Tuning a minibinder against a short chain dehydrogenase

The target is a short chain dehydrogenase from Gammaproteobacteria, possibly a single domain of the full protein.

Target sequence: MEIMRGFVRAGRYTNKEIQQMETVLITGASRGIGLELTRQFLALGYSVISTYRGQPSMQLKSMLVNSSLTLHELEATDETSIANLASKLSNVQLDILINNAGVIGSDEQSMEAIDPKEWLNTFAVNSIAPLMVSRALLGLLETSANPRIITVSSQMGALNRESYGMYAYRSSKAAVNKVMQVLALELKPKGIVVCPIHPGWVKTDMGGKDADITVEESASGIVKLVSNLTLEQSGKFLTWQGAEHVW

Starting minibinder, 94 residues: MEEWIRKFLEKYGDRFDEEEFRDLVNEIFIEAIENGNNDNEEKLRAMSLEEFKQWVKDFALAHKDYFGIDDEFINDLFDLIDDETVGRFYRNVR

This is the structural model for those sequences.
Amino acid sequence: MEIMRGFVRAGRYTNKEIQQMETVLITGASRGIGLELTRQFLALGYSVISTYRGQPSMQLKSMLVNSSLTLHELEATDETSIANLASKLSNVQLDILINNAGVIGSDEQSMEAIDPKEWLNTFAVNSIAPLMVSRALLGLLETSANPRIITVSSQMGALNRESYGMYAYRSSKAAVNKVMQVLALELKPKGIVVCPIHPGWVKTDMGGKDADITVEESASGIVKLVSNLTLEQSGKFLTWQGAEHVW
Amino acid sequence: MEEWIRKFLEKYGDRFDEEEFRDLVNEIFIEAIENGNNDNEEKLRAMSLEEFKQWVKDFALAHKDYFGIDDEFINDLFDLIDDETVGRFYRNVR
């Protein structure tokens, strides 16, 4: 019985019916916001590529029951690892890149005791790797009708915010903000949106009184933000709620 | 490697290597300190080392899903972590 031949032969499918659900790549997906972003994008029907360093968490592995999830190892400071990831994805249309992988840095980041080698490593992970990963995947992003690069930064790196200590972490997040602002300017002619974001933070007064946001709320805000981003917003430092944050 | 880390990784070493574990411990303590510095700066400064350790443990328990760990992991961590290591983190308190 040739039930479907009339539809195909007559061209009855609309452009909407042949559109594919978007693909998102999320770095640092084993825990925290990256894990929750993975869960929420899958629940919305996206194709999700989640990366992990070393081994994936049990929580991330458990999501493989959803056939829309693919896992890849990525050491974001290793150019060979980045090149291998890009090679494995050579036939993928990538619509959304979320540079979420990052580190808080060493236990000793005070002016008196910060180790320059640990500081450089913090920069390698938080400031440099997002650009290196974005560059390696640029060809895949260029195939998208609406390519978007989001980099998870922090309000702790905002120059407008007066703060103490944490030299490596704060400076690394200030640096990635500038890196992504420059990248946004350079990629705007290609129609690629580039934004650093701060994901918010759960504020708690110990004793369990109040939490400002959960990981689920932060991830929900980021998913909504990414879904609604326009090229006119490219190069802005955004909050998880979609508002512009001062630098 | 510090003795407390070696002892902890006897139980958890098939899920974490030393570098991954150190990164997670650093994340827990520094995120707790930053939260306390933003909301409770004077109270945080007034804590003894023992009070600070308990404060960070309570923070970890309240945010265990964010860190991707459970109560048993957190209890084991805080049972084994030595005072020297806690003290190094405490010097980041403003």

The site consists mostly of target loops. It offers positive charge at R31 and R53, negative charge at D107 and E108, and nonpolar surface at I104, M166 and M206. All structures here are computed, and every shift in binding is a prediction rather than a measurement. Each mutant is built on and compared with the reference, the best design up to that point.

1. E27A cuts back a glutamate on binder helix 2 that forms a salt bridge with target R31. The mutant ranks lower, and the starting design remains the reference. No reliable pose emerges, so the lost charge pair is only a plausible cause.

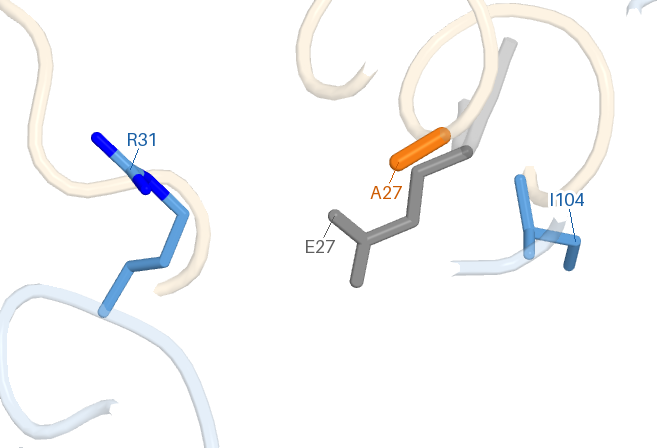
E27A near target R31 and I104, with the old side chain in gray, the new one in orange and target residues in blue. The close-ups each come from a single predicted structure, whose polar contacts are dashed; the discussion ignores those that don't recur across predictions.

2. D23Q+F67Q+R94H alters three binder residues: D23 on helix 2 pairs with target R53, F67 on helix 4 grazes target R31, and the terminal R94 rests against target Y164. This combination ranks worse and is dropped. Its placement on the target is uncertain. Neutralizing D23 may be costly, but the three effects cannot be separated.

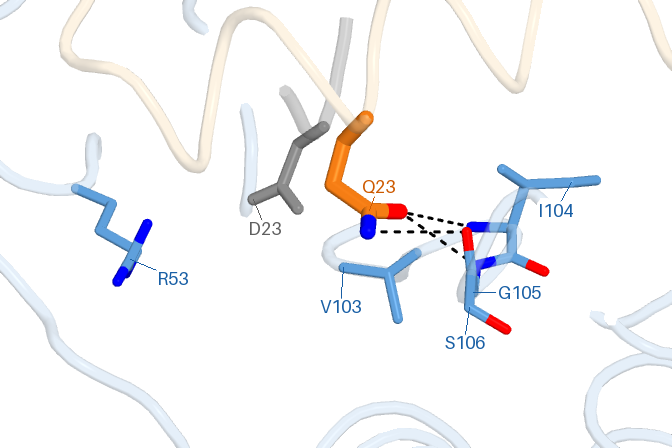
D23Q with target R53 and the stretch from V103 to S106.

3. I30F puts an aromatic ring on helix 2, where isoleucine lies against target I104 and M166. It ranks higher and becomes the reference. The phenylalanine keeps both contacts and reaches target D107, probably covering more of that loop with its broad face. Binder N35 and R88 also gain packing against target T204 and D107, respectively.

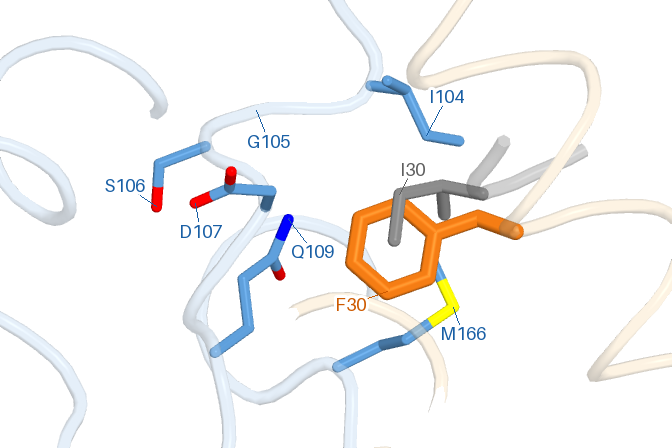
I30F among target I104, D107 and M166.

4. D39K reverses a charge on helix 3, at a residue that only brushes target T204. The ranking hardly moves, so the reference stays. The lysine comes near target D205 and D212, apparently too loosely to profit from their negative charge, and binder N35 loses its packing with target T204.

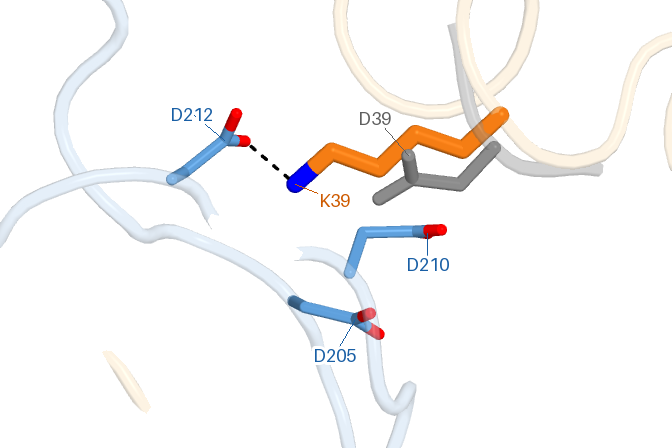
D39K near target D205, D210 and D212, with the old binder laid onto the new pose.

5. N35Y+H63N+G68A changes two binder loop residues and one on helix 4. N35 touches target T204, H63 lies along target V202 to T204 and hydrogen bonds to the K203 backbone, and G68 has no steady partner. The trio ranks better, and all three changes carry forward. Y35 skims the target loop around M206, N63 keeps only target T204, and A68 meets target R31. Binder F59 gains target M206, while binder E19 loses its salt bridge with target R53. Added nonpolar packing may outweigh the lost polar contacts, though no single change can take the credit.

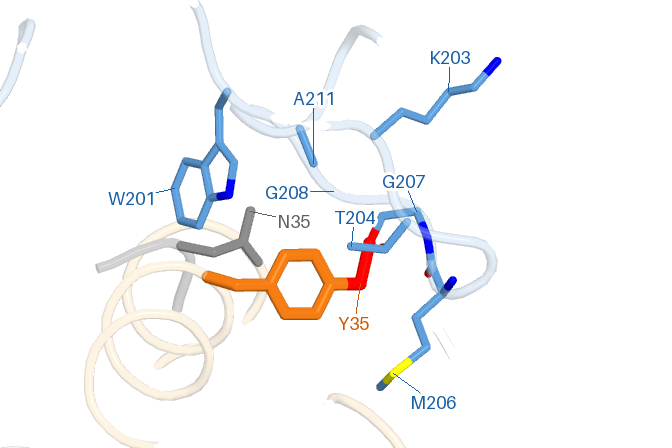
N35Y beside target T204, M206, G207 and G208.

6. E31Q removes the charge from a helix 2 residue in faint contact with target I104. It ranks level with the reference and is not kept. The glutamine finds no lasting partner, suggesting that this position contributes little.

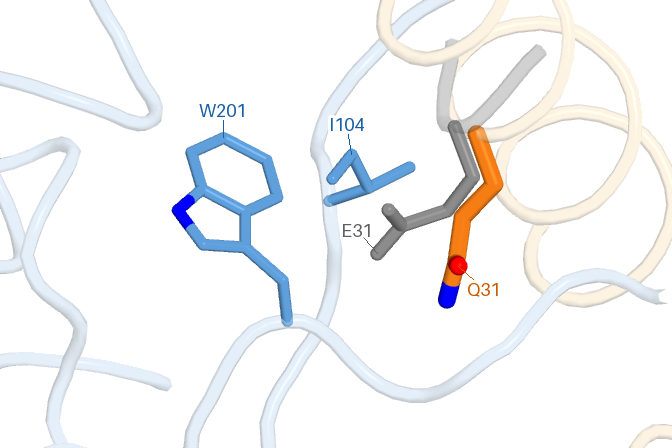
E31Q with target I104 and W201.

7. L24Y enlarges a helix 2 leucine that, in this reference, just reaches target R31. The result is a lower rank, and leucine stays. The tyrosine does settle against R31, so the contacts alone do not explain the drop.

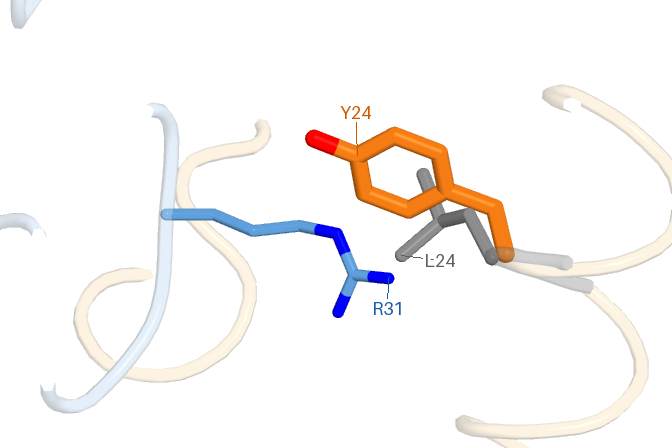
L24Y next to target R31.

8. R91K shortens the positive side chain on helix 6 that forms a salt bridge with target E108. The two designs rank about the same, leaving the reference in place. The lysine makes no steady target contact, so this bridge seems dispensable, as charge pairs exposed to water often are.

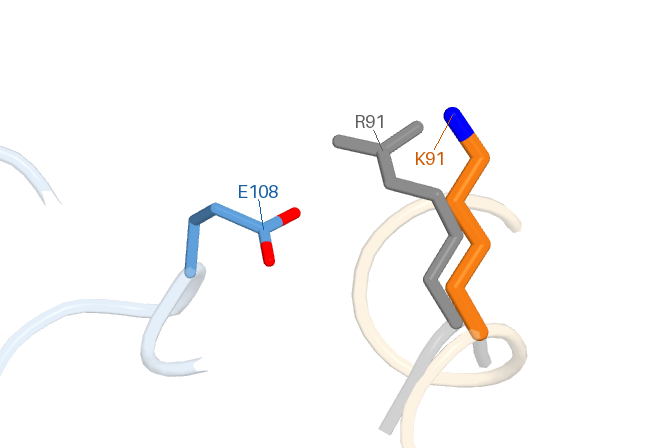
R91K and target E108.

9. E27L makes binder position 27 nonpolar, at a point where the glutamate only lightly touches target R31 and I104. The mutant ranks worse and is set aside. Leucine rests against I104, to no net benefit. Since alanine also ranks lower, a negative charge near target R31 probably matters even when the salt bridge is not consistently formed.

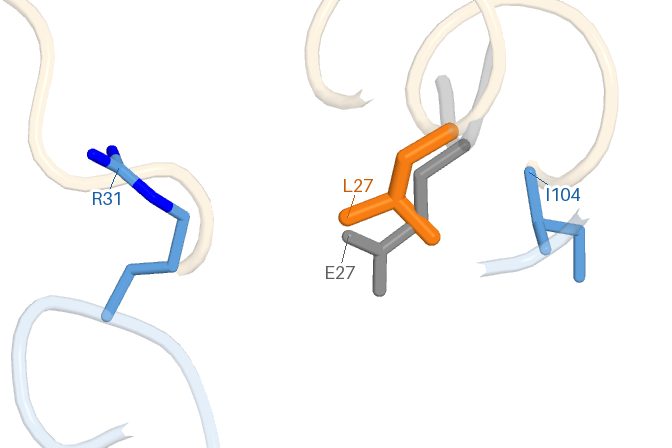
E27L with target R31 and I104.

10. E34F replaces a helix 2 glutamate that contacts target M156 and W201 and forms a salt bridge with target R170. This one ranks higher and takes over as the reference. The phenylalanine trades those partners for target M166. Meanwhile binder E20 pairs with target R53, and binder N26 packs against target G105. A ring may suit this largely nonpolar patch better than a carboxylate, which is costly to strip of water.

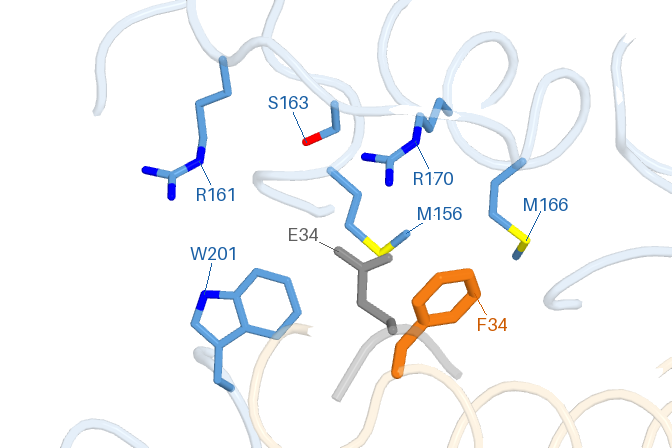
E34F among target M156, M166, R170 and W201.

11. F30I restores the original isoleucine where phenylalanine now spans target I104, S106, D107 and M166. The rank is essentially unchanged, and F30 is retained. Isoleucine holds only I104 and M166. Elsewhere, the bridge from binder E20 to target R53 is among the losses, while binder N37 and F67 gain hydrogen bonds to target S163 and R31. The ring's earlier advantage seems to depend on its surroundings, perhaps because binder F34 now also covers target M166.

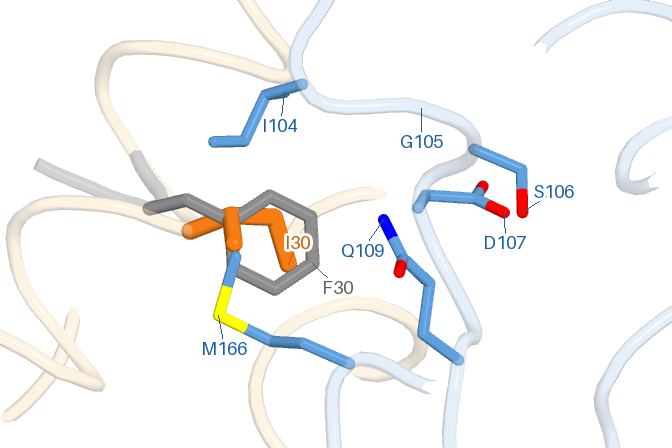
F30I beside target I104, S106, D107 and M166.

12. R15Q neutralizes a helix 1 arginine at the fringe of target Q55. It ranks neither higher nor lower and is not adopted. The glutamine is just as loosely engaged, as expected for a peripheral position. Binder E20 and E27 lose their salt bridges without evident cost, possibly offset by a backbone hydrogen bond between binder F67 and target R31.

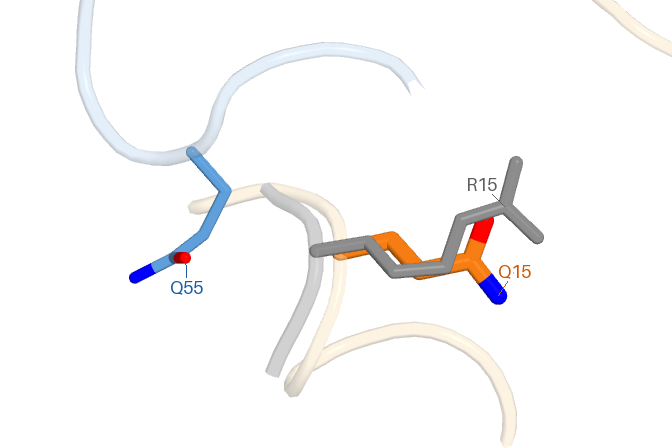
R15Q near target Q55.

13. F30Y+W55V+N92Q spans three binder helices. F30 covers target I104, S106, D107 and M166, W55 on helix 4 leans on target M206, and N92 on helix 6 hydrogen bonds to the target D107 backbone. Together they rank on a par with the reference, which stands. Y30 adds hydrogen bonds to the target backbone at S106 and D107, and Q92 adds one at Q109. However, V55 falls short of the target, and binder E20 and R91 lose their salt bridges. Gains and losses may cancel.

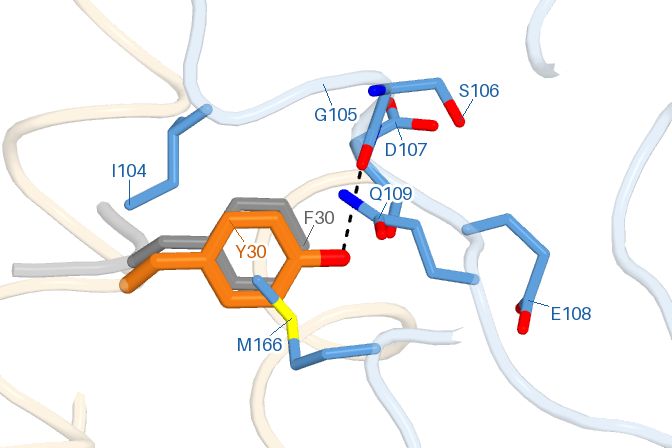
F30Y with target I104, S106, D107 and M166.

14. I69R brings a positive charge to a binder loop position that grazes target Q59. The mutant ranks lower and is discarded. The arginine sits close to target R31, making repulsion a likely cause. Binder E31 gains a salt bridge with target K203, but binder E20 loses its own with target R53.

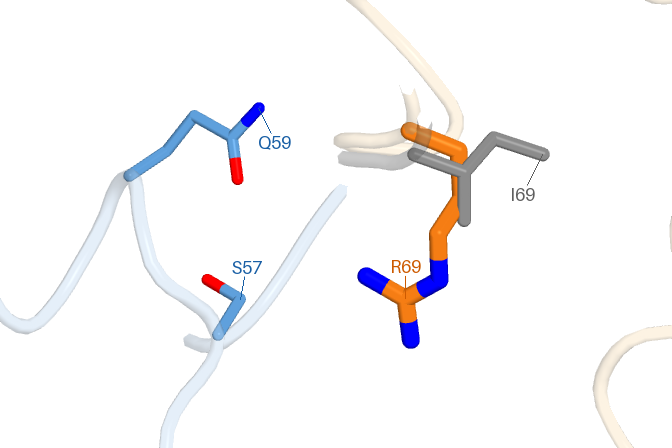
I69R near target S57 and Q59.

The best design overall is mutant 10, which carries I30F+E34F+N35Y+H63N+G68A. It ranks far higher than the start in predicted binding, and its interface is modelled with confidence.

Final sequence: MEEWIRKFLEKYGDRFDEEEFRDLVNEIFFEAIFYGNNDNEEKLRAMSLEEFKQWVKDFALANKDYFAIDDEFINDLFDLIDDETVGRFYRNVR

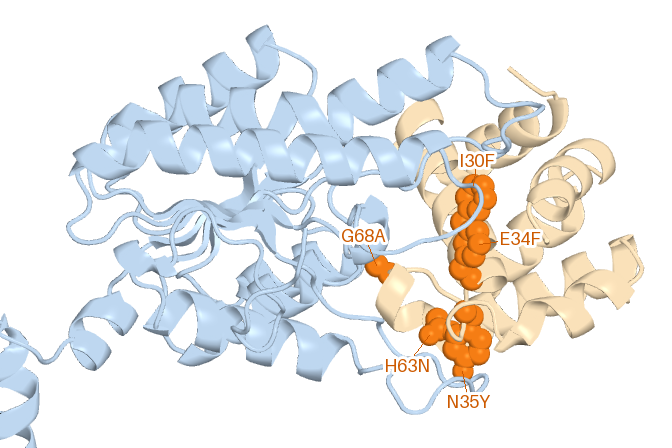
The final complex, with the target in pale blue, the binder in pale orange and side chains that differ from the start as orange spheres.

The predictions favor a binder whose helix 2 carries much of the interface, with an acidic stretch followed by a hydrophobic one. Binder E20, D23 and E27 face target R31 and R53, and the evidence for keeping an acid is clearest at 27. Farther along, phenylalanine is favored at 34, against target M166. Position 30 suits a bulky hydrophobic residue against target I104 and M166, though isoleucine does about as well as phenylalanine in the final background.

Around this core, binder Y35, N63 and A68 are favored as a set, W55 and F59 cover target M206, and helix 6 meets target D107. Binder positions 15, 31, 39 and 91 tolerate the changes tried. The predictions argue against a nonpolar residue at 27, tyrosine at 24, the D23Q+F67Q+R94H combination, and a positive charge at 69, beside target R31.